Scientist: The target is a DUF2591 domain-containing protein from Pseudomonas, and the site spans several strands, their loops and part of a helix.

The target sequence is: MNDCELLDLAAKAAGIDLEENRHCPSGGIWIVDKKSGLDVIWSPLTNDGDAMRLATSLQLSILWFTNLQYVMVERRGFGENIGWTEDADRGGALRRAITVVAAQIGTTFP

The starting 77-residue minibinder is: SKAELVKKFLRLLKKLARKWKKLNQLGRLIRKLAPGVKNGSASQGELQAAIEEFEQYAQQAAEVTQQLIDAEEAEAQ

Modelled complex:
């Protein structure tokens, strides 16, 4: 599953309105911002705020295995573990785990 | 040893990943079957079997998660 497919499904899980004829520029996906009604880019894979709002909206559990350098993101029936070796990679690991689990949830919607 | 503990942790991660993979497959199957059972186009027996298997795997995944937590705590000692 490519990143655009992940973002599409993650948005579906979160109840985010996708822009008509949407596409995935620069690692994000076009959505319709409910507050403004304007099209904006949503980027949970690369933006900490978007990822945290996604995890919050889905009430995802985050579990750190600090000594073994893995992060788990999960919700009943869905989960992903991502490891890192360099400290700089920890944020990306968490954002990807959040997005992947959100996409797994999204696959269960019509 | 520390090396053995790390090896056990990694085996548990792989085991859990397999449980989640199966749960995702069962979840999609249940979503596909449920509307069809309501409208008569799919088997209620097949749906019930999928739900029971999902519940079994969900319990197993929870048990593996607790084993991961216990292994992390033991390593921290």

Colleague: Every structure and binding effect here comes from computed models of the complex, not from measurement. Each variant is compared with the reference, the best design so far.

Scientist: Round one makes the binder substitutions L13A/A76F. L13 rests against target Y70 and N81, while A76 grazes target N67. What happens?

Colleague: Predicted affinity falls, and no reliable pose emerges. Alanine may leave a gap beside the tyrosine, but either substitution could be responsible.

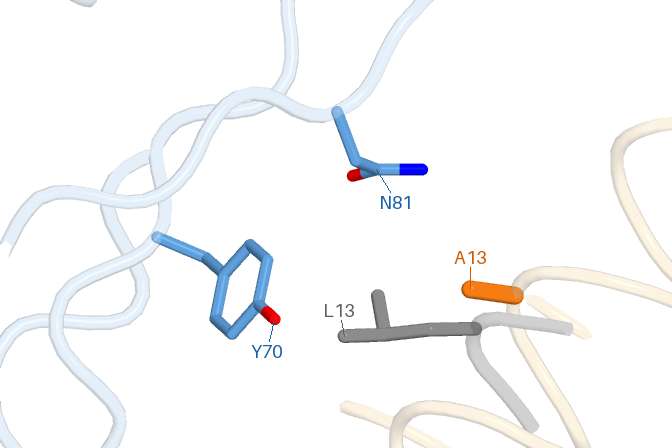
L13A beside target Y70 and N81, with the old side chain gray, the new one orange and target residues blue. Throughout, dashed lines are the polar contacts of just the one model drawn; the description keeps to bonds found in a majority of the models.

Scientist: What about E72I? The glutamate touches target F65 and hydrogen-bonds to the side chain and backbone of target N67.

Colleague: That is a large predicted loss, with no dependable pose. Isoleucine's side chain cannot hydrogen-bond, which probably loosens the hold on that loop.

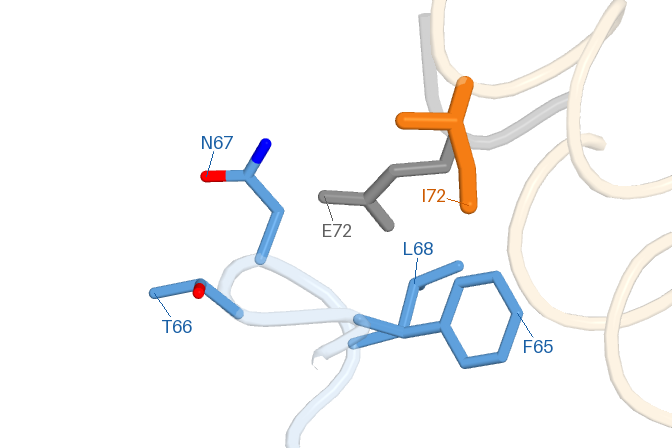
E72I laid onto the earlier pose, near target F65, T66, N67 and L68.

Scientist: And R31K? The arginine contacts target T108 and hydrogen-bonds to its backbone.

Colleague: It is predicted to bind far more weakly, and its placement is uncertain. Lysine keeps the charge, so arginine's reach or broad guanidinium group may matter.

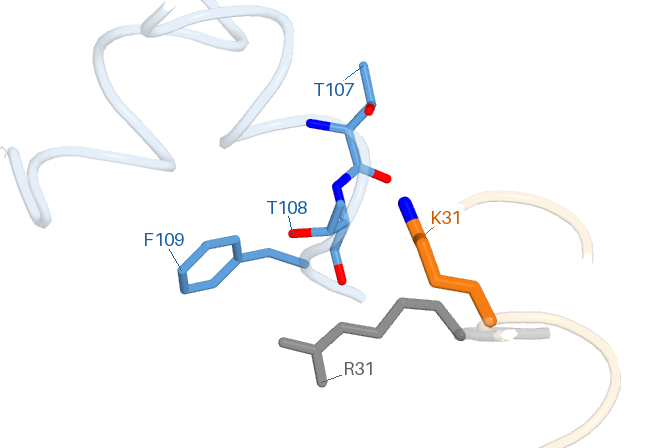
R31K laid onto the earlier pose, near target T107, T108 and F109.

Scientist: Round four is F9L/L68F. Binder F9 meets target F65, L68 and Y70, and the binder's own L68 meets target F65.

Colleague: Predicted affinity falls sharply. There is no trustworthy pose, and this pair alone cannot separate the two effects.

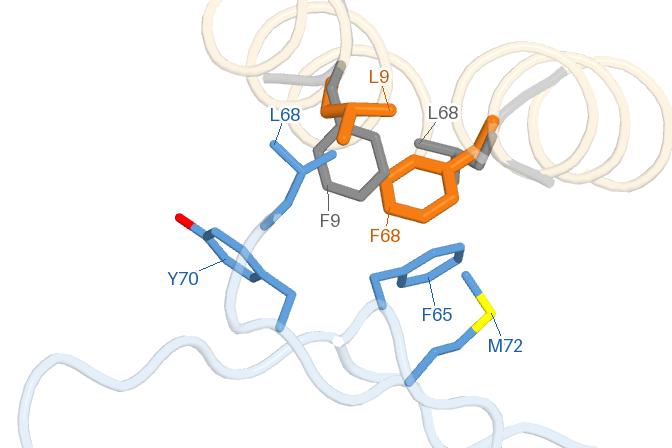
F9L/L68F laid onto the earlier pose, near target F65, L68, Y70 and M72.

Scientist: How does I69A fare? The isoleucine leans on target L63.

Colleague: Predicted affinity is about level, so the reference stays. Alanine just brushes target F65, while binder E55 gains a salt bridge to target R76, perhaps offsetting the lost packing.

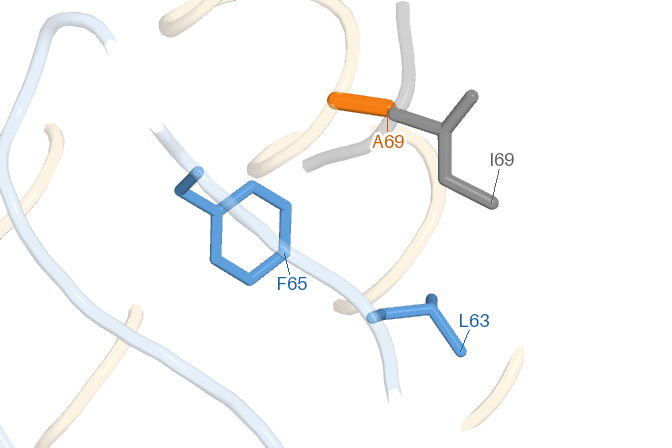
I69A beside target L63 and F65.

Scientist: And binder L68F alone, changing the leucine against target F65?

Colleague: It is expected to reduce affinity greatly, and no clear pose forms. The rigid ring may crowd target F65, which could also account for round four.

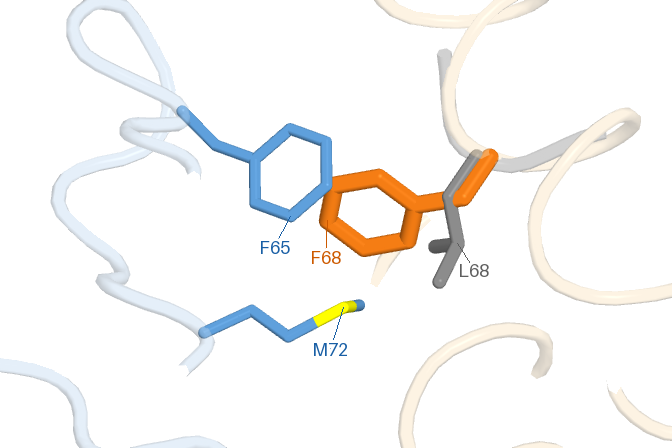
L68F laid onto the earlier pose, near target F65 and M72.

Scientist: Round seven is F9E, replacing the ring that lies against target F65, L68 and Y70.

Colleague: Predicted affinity rises, making this the reference. Of those partners, E9 keeps only target L68. Binder I69 now reaches target F65 and binder E72 hydrogen-bonds to target T66, though binder L10 and L13 lose some packing. The gain may come from the second helix settling differently.

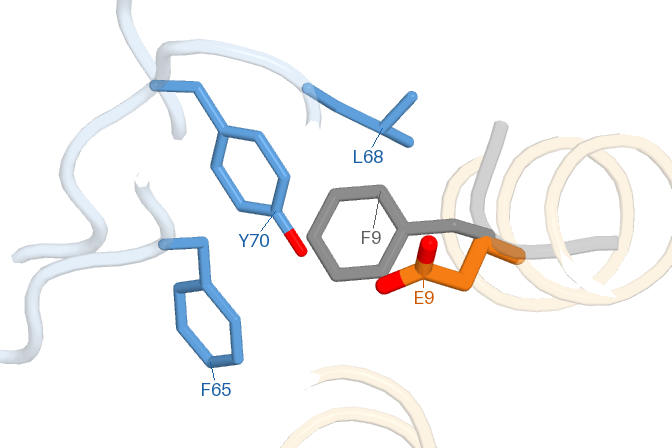
F9E beside target F65, L68 and Y70.

Scientist: What does E72D do there? The glutamate contacts target F65 and hydrogen-bonds to target T66 and N67.

Colleague: It is predicted to weaken binding. D72 retains only target F65, and binder E75 loses its hydrogen bond to target N67. Aspartate seems too short in this setting.

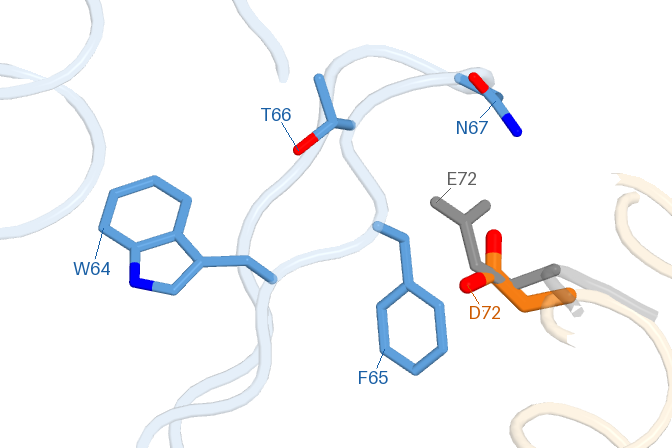
E72D beside target W64, F65, T66 and N67.

Scientist: And binder L68M, at the leucine touching target F65?

Colleague: Predicted binding is essentially unchanged, so leucine stays. Methionine reaches target F65 and M72, but binder E72 loses a bond to the target N67 backbone. A flexible chain apparently fits where a ring does not.

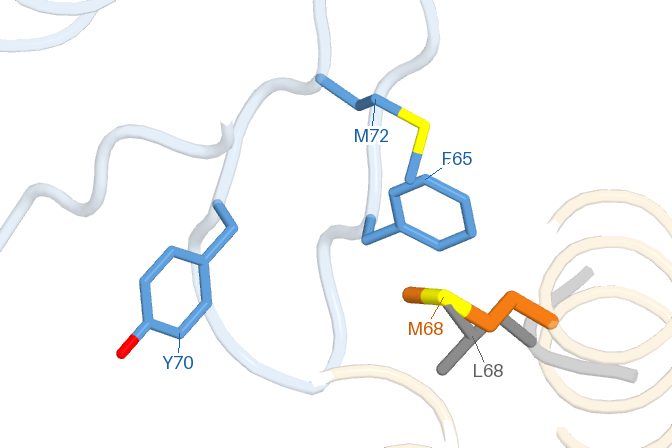
L68M beside target F65, Y70 and M72.

Scientist: Round ten is N39D/E72D. N39 has no lasting target contact, while E72 bonds to target T66 and N67.

Colleague: The pair gives a predicted loss. D39 finds no partner, and D72 again drops the loop hydrogen bonds, the likely cause given round eight.

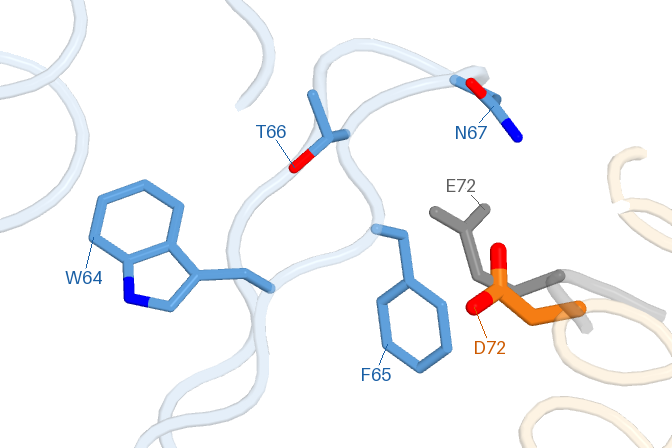
E72D, from N39D/E72D, beside target W64, F65, T66 and N67.

Scientist: What about N24R? The asparagine only skims target G77, F78 and Q104.

Colleague: It is predicted to bind more tightly and joins F9E in the reference. Arginine settles against target Q104, probably because its longer chain spans the gap.

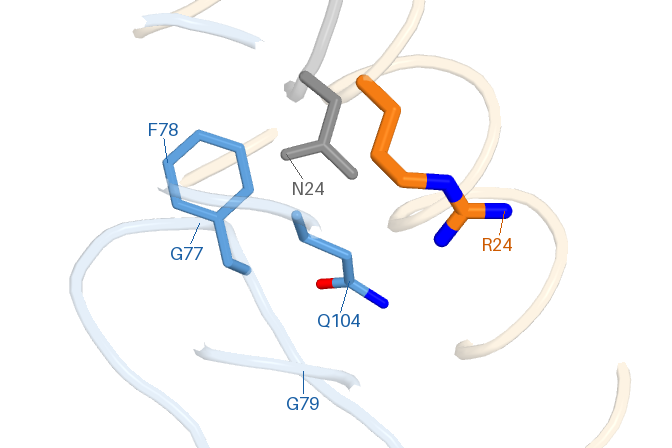
N24R beside target G77, F78, G79 and Q104.

Scientist: Round twelve is E9F. The glutamate now touches target L68 and hydrogen-bonds to target Y70.

Colleague: Predicted affinity falls steeply, leaving no credible pose. Losing that hydrogen bond may contribute in this background.

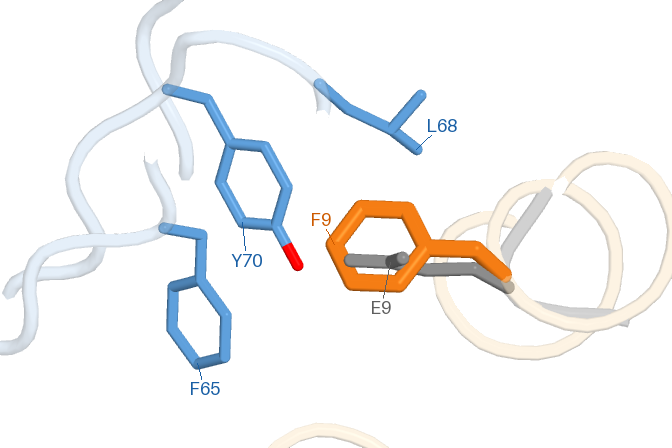
E9F laid onto the earlier pose, near target F65, L68 and Y70.

Scientist: And E9F/L23M? E9 has those same partners, and L23 sits on target G77.

Colleague: This is a predicted gain, and both substitutions carry forward. M23 covers target R76 and G77, F9 regains target F65, L68 and Y70, and binder L10 and L13 recover their packing. Only L23M separates this from round twelve, so methionine makes the difference, perhaps by seating the helix to suit the ring.

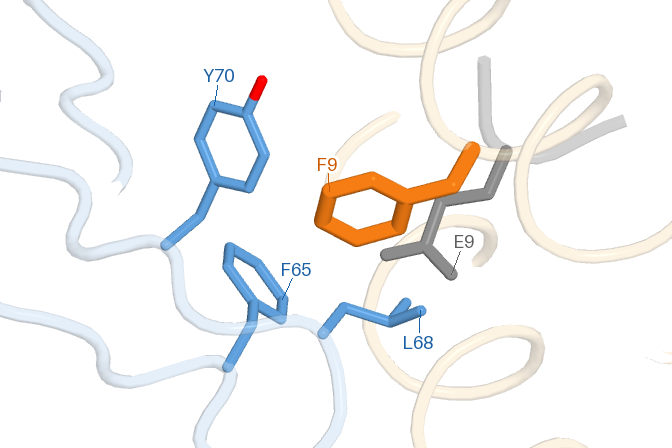
E9F, from E9F/L23M, beside target F65, L68 and Y70.

Scientist: Round fourteen is M23W/A76Q. M23 lies along target R76 and G77, and A76 hardly reaches target N67.

Colleague: That is predicted to weaken binding greatly. W23 keeps both partners and Q76 contacts target N67, but binder F54 leaves target R76 and binder E72 loses a bond to the target L68 backbone. Added bulk at either position may disturb the fit.

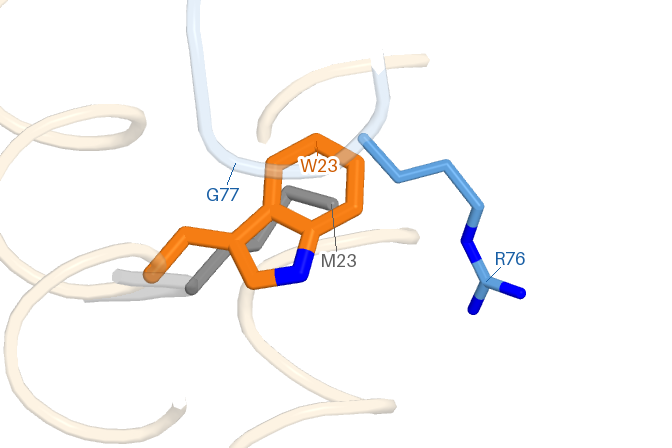
M23W beside target R76 and G77.

Scientist: How about R31K/A76L? R31 rests on target T108, and A76 grazes target N67.

Colleague: Predicted affinity falls. K31 hydrogen-bonds to the target T108 backbone and L76 meets target N67, whose side chain loses its bond to binder E72. Round three casts suspicion on lysine, but leucine may contribute.

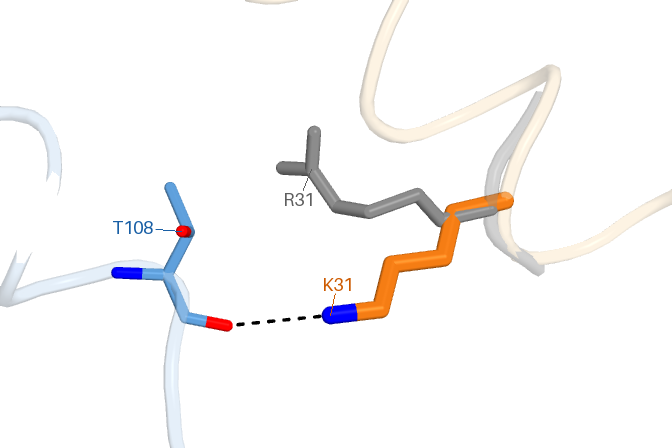
R31K beside target T108.

Scientist: And M23L/T65W? M23 contacts target R76 and G77, while T65 lightly brushes target L63 and M72.

Colleague: The predicted loss is large, with no settled pose. Tryptophan may be too big, but M23L also restores the binder F9, L23 and R24 combination of round twelve.

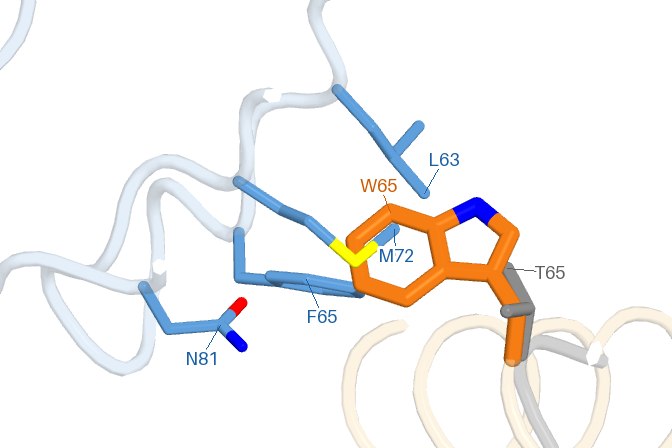
T65W laid onto the earlier pose, near target L63, F65, M72 and N81.

Scientist: Round seventeen is E72D/E75K. E72 touches target F65 and hydrogen-bonds along target T66, N67 and L68, and E75 contacts target L68.

Colleague: The pair is expected to enhance affinity and becomes the reference. This time D72 keeps the loop bonds and adds one from its own backbone to target N67, while K75 lies across target N67 and L68. Lysine may help aspartate sit closer, but positions 9, 23 and 24 have also changed since round ten, so the credit is uncertain.

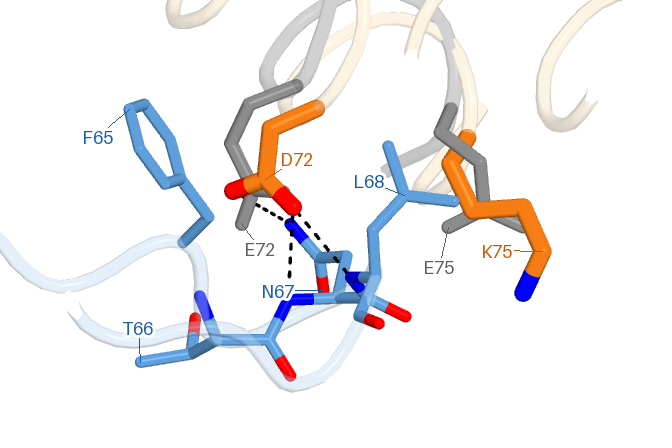
E72D/E75K beside target F65, T66, N67 and L68.

Scientist: What does W20L do? The tryptophan spreads over target M72, E74, G77, G79 and E80.

Colleague: It is predicted to bind much more weakly. Leucine holds no stable contact, the pose shifts, and binder M23, R24 and F54 lose packing around target R76 and G77. Glycines leave a flat surface that probably needs a broad ring.

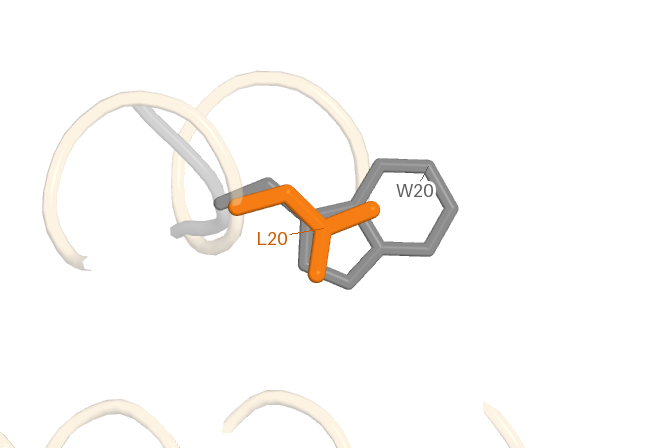
W20L with the old binder laid onto the new pose and no target residue close enough to draw.

Scientist: And F9D/R31T? F9 sits against target F65, L68 and Y70, and R31 against target T108.

Colleague: Predicted affinity falls a long way. D9 keeps only target L68, T31 has no steady partner, and binder D72 loses a bond to target N67. Glutamate helped at position 9 earlier, so shortening R31 may matter more, though neither substitution is isolated.

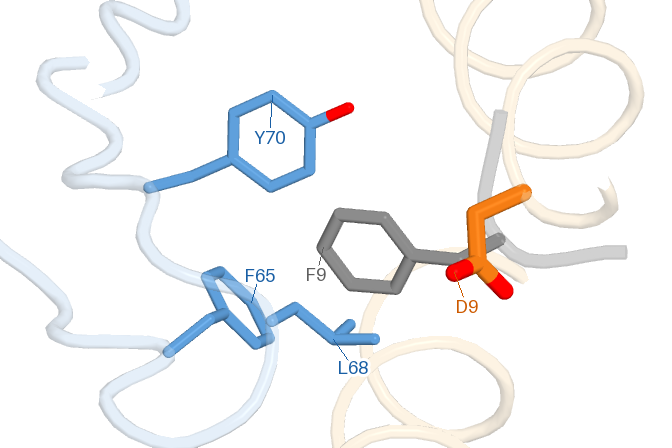
F9D beside target F65, L68 and Y70.

Scientist: Which design comes out best overall?

Colleague: The one from round seventeen, which is predicted to bind far more tightly than the start. It carries L23M/N24R/E72D/E75K, with phenylalanine back at position 9.

Its sequence is: SKAELVKKFLRLLKKLARKWKKMRQLGRLIRKLAPGVKNGSASQGELQAAIEEFEQYAQQAAEVTQQLIDADEAKAQ

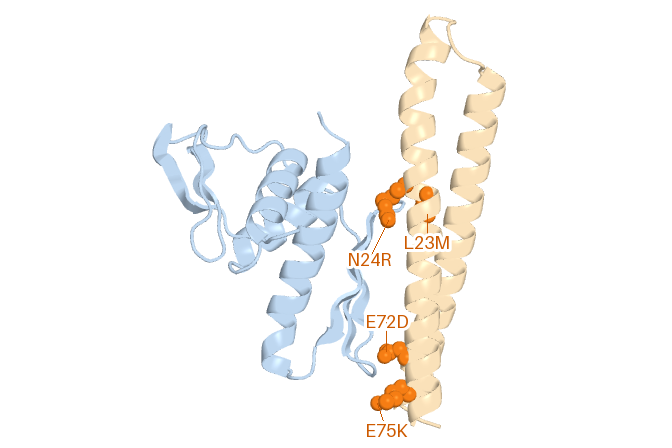
The whole final complex, with the target pale blue, the binder pale orange and the L23M/N24R/E72D/E75K side chains as orange spheres.

Scientist: So what does this target want from a binder?

Colleague: On the first helix, the predictions favor a broad tryptophan at 20 over the target's strands, a flexible methionine at 23 against target R76 and G77, and long arginines at 24 and 31, reaching target G77 and F78 and target T108 respectively. Hydrophobic residues at 9, 10 and 13 cover target Y70, although glutamate beats phenylalanine at 9 when 23 is leucine.

On the second helix, they favor leucine or methionine at 68 against target F65, and a carboxylate at 72 bonding to the target loop from T66 to L68. Aspartate serves there only in the background that includes K75. They disfavor shrinking W20, replacing R31, a hydrophobic residue at 72 and phenylalanine at 68. Tryptophan at 23 or 65 and larger residues at 76 also look risky, though each appears only in paired substitutions.